The site considered here, on a LytTR family transcriptional regulator from Dyadobacter luteus, sets small hydroxyl-bearing residues and charged groups beside aromatic and aliphatic side chains. A nanobody binding there has to cover the nonpolar surface while compensating any polar groups it takes out of water. All structures and binding changes described here are computational predictions, not measurements.

Target sequence: MGRTIFLSPDMITFMEGEGNYTYIYTTSGKKYLVSKTLKSLAMNLDSDFVRVHKSYLVNTKYVVERIEEERTLKMSCGKEVSISRRKMKEITGILDHADISATA

Starting nanobody: QVQLQESGGGLVQAGGSLRLSCVASGRTDGLPLTVWFRQAPGKERKFVAAIAGSSTEYAESVKGRFTISRDNAKNTVHLQMNSLKPEDTAVYYCHSVDYLRRKEYWGKGTQVTVSS

Predicted starting complex, target first:
């Protein structure tokens, strides 16, 4: 039996922290509960993953829409994730710069 | 912009196989994720399978029967569907995300009908 779950970062859409636990949402929108903090998981992820809220770490590759009036990101799996007010300017800058070299 | 086109649907008897294709055209260099969804009459659209890089994910109802794969040379993602069941009857849609432009794209769908 596969008690160890392997989740490639490429299949992770976003993570939601809840105390000492984190929900990891996959590309399907399915979630997995792990007994690690959001901070702990973030230490091993690349720069595509950005902390947008005290409770949310998003894979910026899978942001499909910004709903600025509501400080909300729509993810490719259909879920919506809140951006903290303090982070809004920073996140806007990151998303606008995500692939300047590829578009030039 | 990206255009997605599905093909390979049709009518097949239960136990049979079909191979769906999703061909991406246009500016495709920012498409890290391709997902197959399906929608049966009167039901919500449901996840079937996803591929990102070399990683794959499957709905439990299709695991072991369906295989998603990518042909980068042709900008094509395939869904090999084996051991088909009547409950697999649906319109199958491919979906991709252009993270460079923050847009999602959907194909028009291809009908799969599995007769008992």

Numbering runs sequentially along each chain, not by an antibody scheme. Every mutation is in the nanobody, and each candidate is built on and compared with the best design so far.

The first candidate, P32V, replaces a CDR1 proline that rests against target Lys61 and Tyr62. It appears to improve predicted binding greatly and is carried forward. Val32 keeps only the Tyr62 contact, but the binder's Val97 now also reaches that ring, and its Glu57 gains a hydrogen bond to the backbone of target Thr27. Although binder Ala52 slips off target Asp10, removing the proline's constraint may let the loops settle better overall.

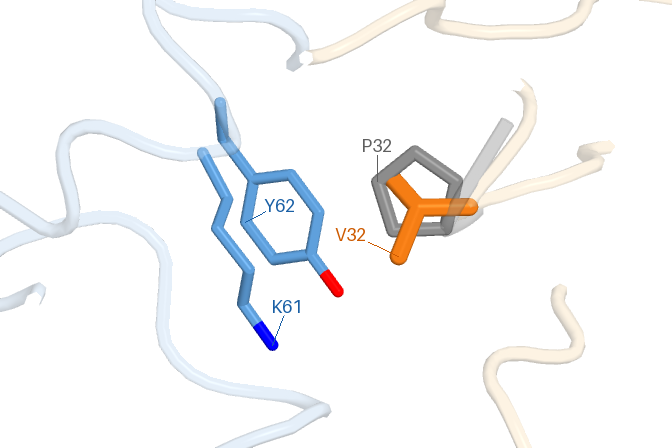
P32V beside target Lys61 and Tyr62, with the old side chain gray, the new one orange and target residues blue. Here and below, any dashes link polar atoms that lie close in one sampled model; the discussion ignores those that don't recur across predictions.

V97L and R102M together alter CDR3, where Val97 lies on target Tyr62 and Val64, and Arg102 hydrogen-bonds to the target's Thr60 backbone, touches Leu95 and pairs with Asp99. The predicted outcome is a large loss. No reliable pose emerges, and either crowding by leucine or the loss of arginine's polar contacts could be responsible.

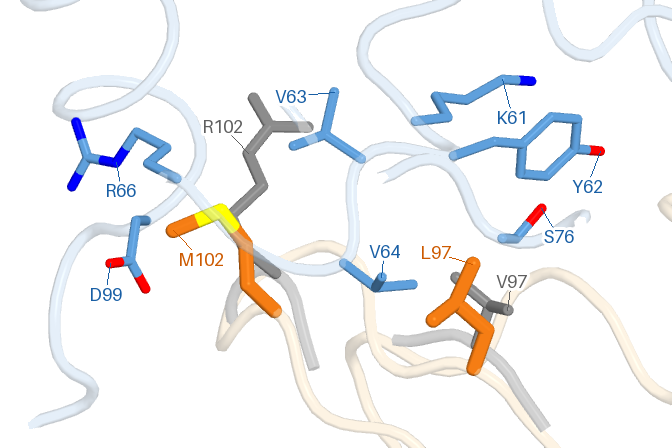
V97L and R102M near target Tyr62, Val64 and Asp99.

S55Y replaces a CDR2 serine that hydrogen-bonds to target Ser8 and touches Met11. The variant is expected to bind much more weakly than the best design so far. Tyrosine lies against both residues but loses the hydrogen bond, presumably because its hydroxyl sits too far out.

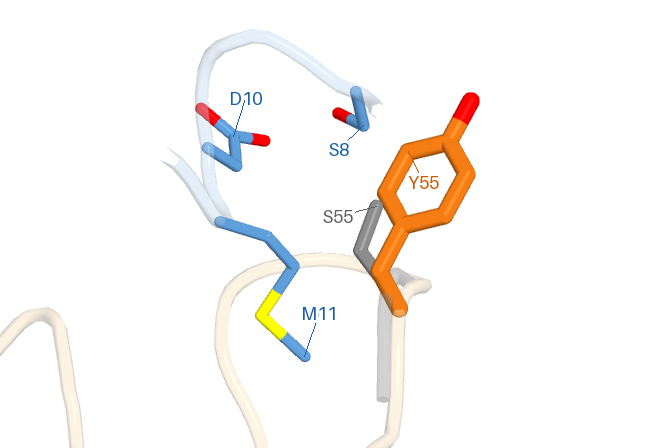
S55Y with target Ser8, Asp10 and Met11.

S55V puts a compact, nonpolar side chain in place of that same serine. It appears to impair predicted binding. Valine also touches target Ser8 and Met11 without a hydrogen bond, and binder Glu57 loses its bond to the target's Thr27 backbone. Nonpolar contact seems a poor substitute for the hydroxyl.

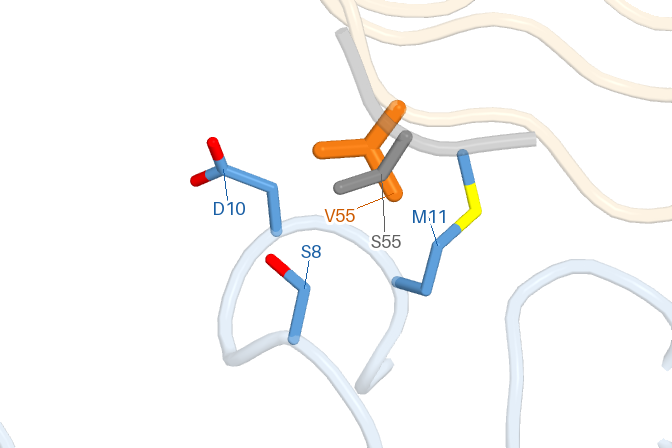
S55V with target Ser8, Asp10 and Met11.

S55W places an indole at this contact with target Ser8 and Met11. The computed outcome is a large loss, with no dependable pose. The three substitutions suggest that losing the serine's hydrogen bond is costly and that aromatic bulk adds to the cost.

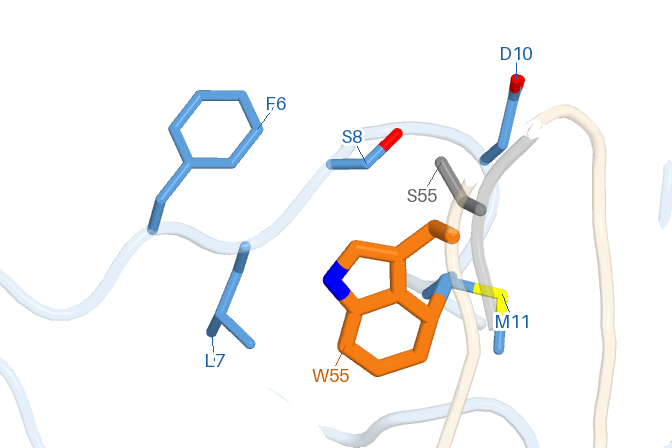
S55W near target Phe6, Ser8 and Met11.

A50N and T56F change CDR2 residues that only graze target Met11 and, for Ala50, Thr27. This candidate is predicted to bind far more weakly. Asn50 hydrogen-bonds to target Thr27, while Phe56 stays marginal. Binder Glu57 loses its bonds to Thr27 and to the target's Ser28 backbone, so asparagine may compete with it, though neither mutation is tested alone.

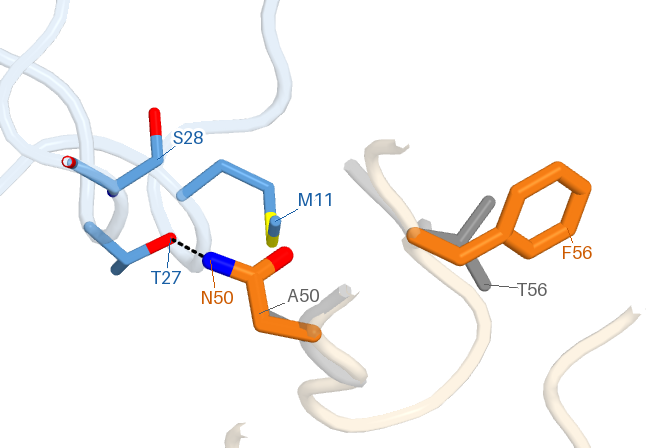
A50N and T56F with target Met11, Thr27 and Ser28.

A52S and Y99G replace a CDR2 alanine that skims target Asp10, Met11 and Tyr62, and a CDR3 tyrosine lying against target Lys61. The pair appears to improve predicted binding, and both mutations are kept. Ser52 touches Asp10 and hydrogen-bonds to Tyr62, while Gly99 scarcely reaches Lys61. The gain could come from the new bond or from a freer, less crowded CDR3.

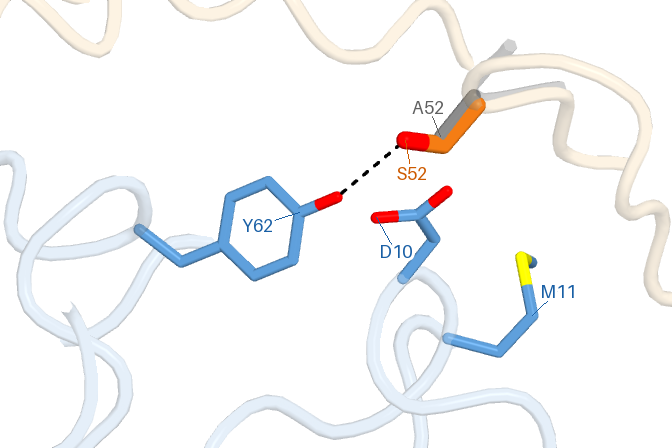
A52S with target Asp10, Met11 and Tyr62.

R102H replaces the arginine that, at this stage, rests on target Thr60 and hydrogen-bonds to its backbone. The modelled outcome is a gain, and the candidate becomes the best design so far. His102 bonds to the backbone of both Thr60 and Val63 and meets Leu95 of the target, although binder Ser52 leaves target Asp10. A compact polar ring plausibly suits this spot better than a long, flexible chain.

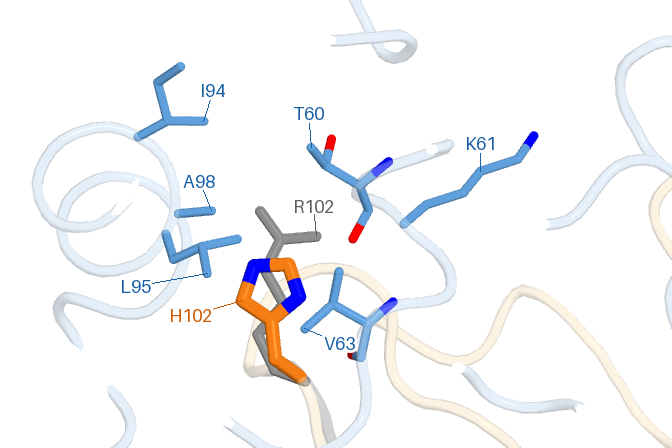
R102H with target Thr60, Val63 and Leu95.

T56I and R101P change peripheral residues, Thr56 brushing target Met11 and Arg101 brushing target Ala98 and Asp99. Much weaker binding is predicted, and the complex is not placed with confidence. The old contacts do not explain this, though proline could distort CDR3.

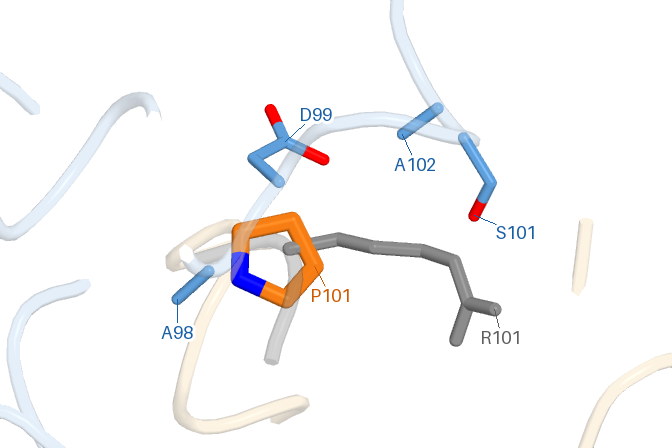
R101P, laid onto the earlier design's pose, near target Ala98 and Asp99.

E104I removes a CDR3 glutamate that lies on target Val64 and forms a salt bridge with Lys74. It appears to impair predicted binding severely. Isoleucine still touches Val64, but the salt bridge is gone, and binder Val97 shifts from target Tyr62 and Val64 to Ser76. The charge pair probably helps hold the loop in register.

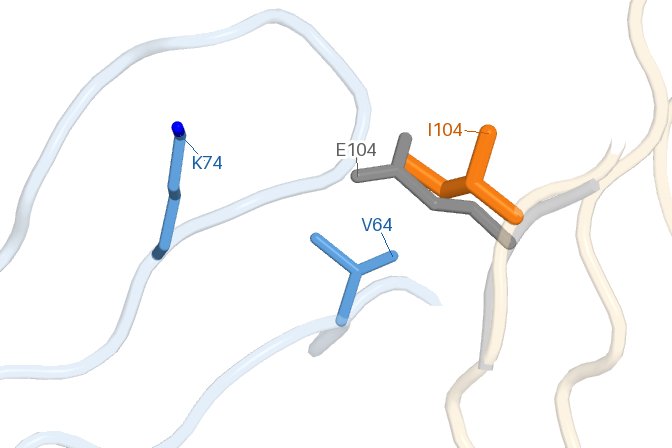
E104I with target Val64 and Lys74.

E57S shortens the CDR2 glutamate that hydrogen-bonds to target Thr26, Thr27 and Ser28, including the backbone of the latter two. The predicted outcome is a large loss, and no trustworthy pose remains. Serine likely lacks both the reach and the charge to engage this cluster of donors.

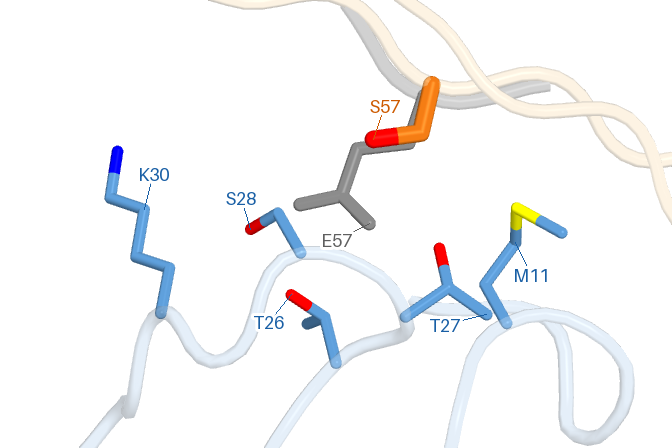
E57S, laid onto the earlier design's pose, near target Thr26, Thr27 and Ser28.

R27N and R101I remove two binder arginines, the first in CDR1 with no stable target contact and the second at the fringe of target Ala98 and Asp99. The variant is expected to bind far more weakly. Its pose is unresolved, and the contacts offer no explanation for so large an effect.

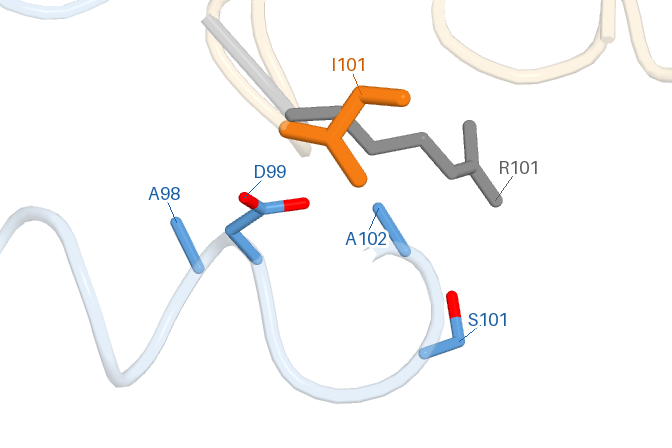
R101I, laid onto the earlier design's pose, near target Ala98 and Asp99.

L33Y and E104V replace the CDR1 leucine nestled against target Thr27 and Tyr62, and the glutamate paired with target Lys74. Together they appear to impair predicted binding greatly, leaving no credible pose. Given the E104I result, losing the salt bridge may be enough, so the tyrosine cannot be judged separately.

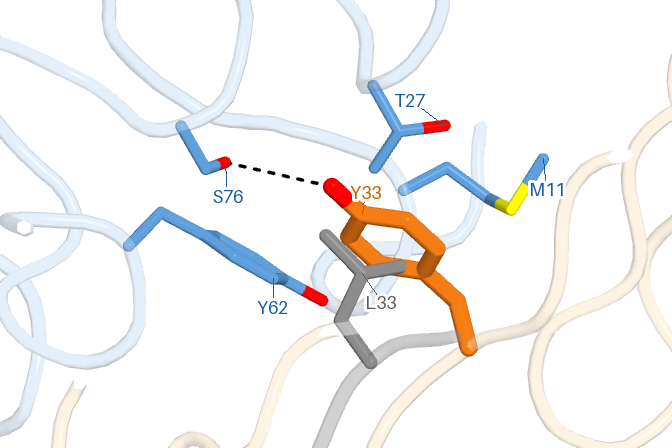
L33Y with target Met11, Thr27 and Tyr62.

L33N makes that leucine's contact with target Thr27 and Tyr62 polar at similar size. The computed outcome is a loss. Asn33 retains only Tyr62, and binder Glu57 gives up its bonds to target Thr27 and the Ser28 backbone, which new contacts with target Asp10 and Lys61 do not offset. Leucine may help seat the target loop that the glutamate binds.

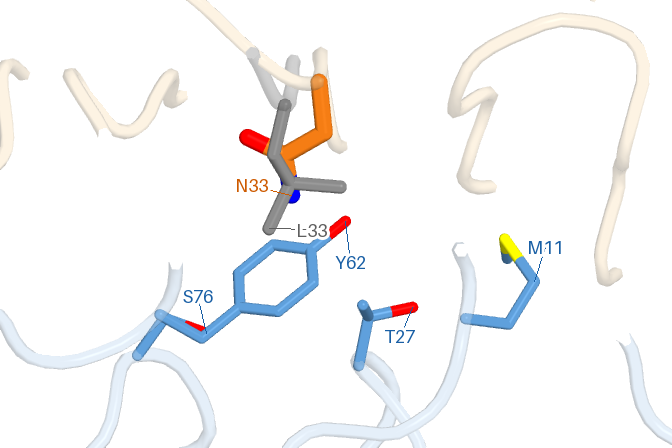
L33N with target Met11, Thr27 and Tyr62.

S52M replaces the serine hydrogen-bonded to target Tyr62. This candidate is predicted to bind more weakly than the best design so far. Methionine reaches target Asp10 and Thr27, but binder Ser55 parts from target Met11 and binder Val97 from Tyr62. The longer chain seems to displace its neighbors.

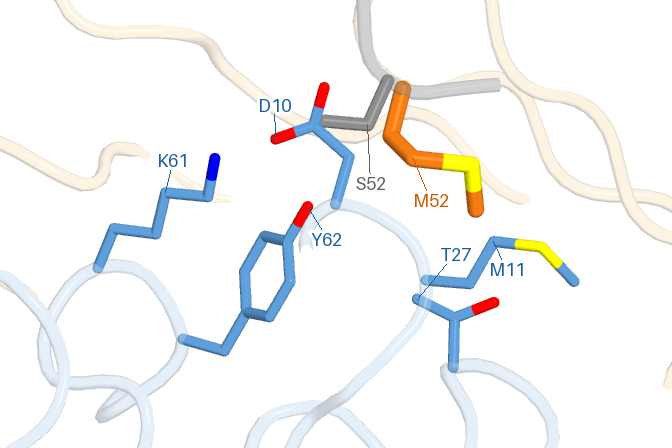
S52M with target Asp10, Thr27 and Tyr62.

R101K exchanges the arginine bordering target Ala98 and Asp99 for another cation. It appears to have little effect on predicted binding and is not adopted. Lysine only grazes Asp99, consistent with an edge position where either basic residue serves.

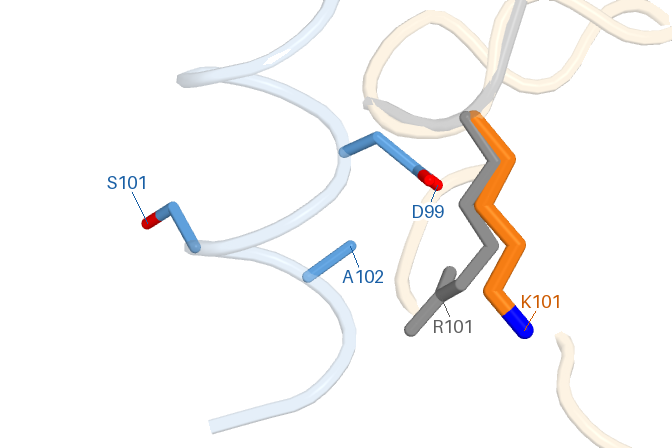
R101K near target Asp99.

L100F enlarges a CDR3 leucine that hardly meets target Ala98 and Asp99. The modelled outcome is essentially unchanged binding, and leucine stays. Phenylalanine is equally peripheral, so its ring probably buries little extra surface.

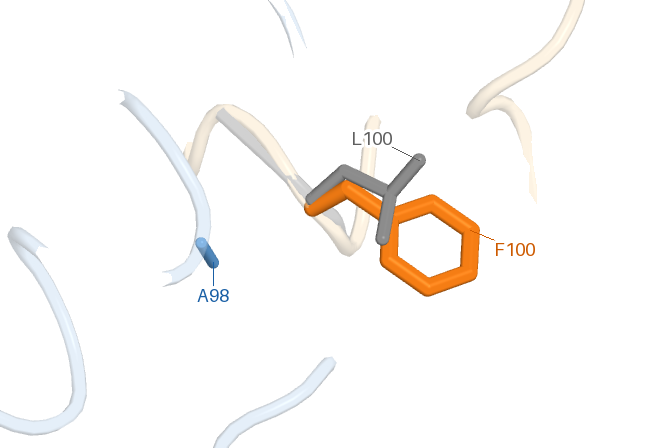
L100F near target Ala98.

S52A restores the original alanine, removing the hydroxyl bonded to target Tyr62. Binding is expected to be on par with the best design so far, which keeps its serine. Alanine touches target Asp10 instead. Small size thus seems to matter more than the hydrogen bond, and Y99G may account for the earlier paired gain, although position 102 has since changed.

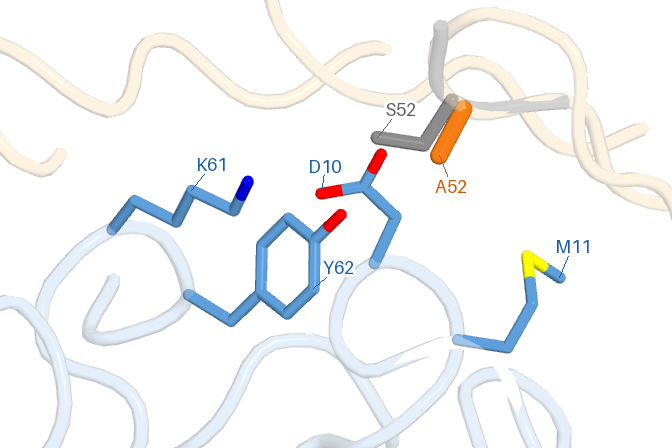
S52A with target Asp10, Met11 and Tyr62.

H102G deletes the ring of the residue that bonds to the target's backbone at Thr60 and Val63 and rests on Leu95. It appears to impair predicted binding severely, and no convincing pose is found. Glycine presumably leaves this spot unfilled and loosens the loop.

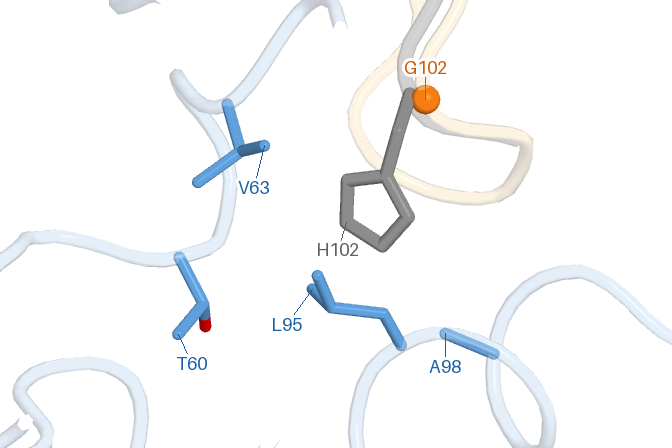
H102G, laid onto the earlier design's pose, near target Thr60, Val63 and Leu95.

The best design overall carries P32V, A52S, Y99G and R102H. It is predicted to bind far better than the starting nanobody, with a confidently modelled interface.

Final nanobody: QVQLQESGGGLVQAGGSLRLSCVASGRTDGLVLTVWFRQAPGKERKFVAAISGSSTEYAESVKGRFTISRDNAKNTVHLQMNSLKPEDTAVYYCHSVDGLRHKEYWGKGTQVTVSS

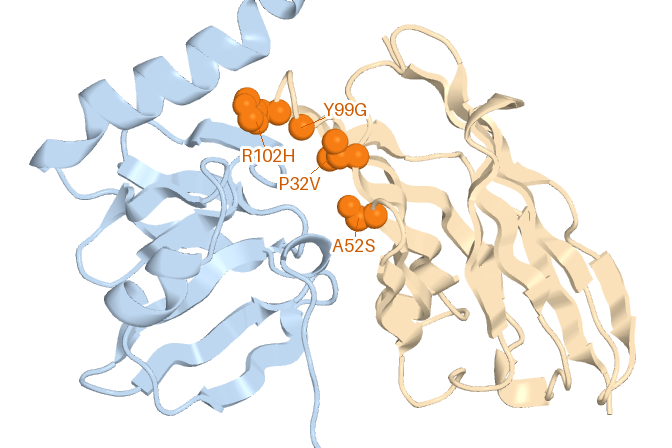
The final complex, with the target pale blue, the binder pale orange and side chains that differ from the start as orange spheres.

For this target, the predictions favor well-placed polar anchors around a modest hydrophobic patch. The anchors are binder Glu57 at the target's Thr26 to Ser28 segment, Ser55 at target Ser8, Glu104 opposite target Lys74, and His102 against the target's backbone at Thr60 and Val63. The patch gathers the binder's aliphatic Val32, Leu33 and Val97 around target Tyr62, with framework Phe47 resting on target Ser28. Binder position 52 is best kept small, position 99 seems to do well without its aromatic ring, and positions 100 and 101 accept the conservative changes tried. The predictions disfavor bulk at 52 or 55, a polar replacement for Leu33, shortening Glu57, stripping the side chain from 102, and trading the Ser55 hydrogen bond or the Glu104 salt bridge for nonpolar contact.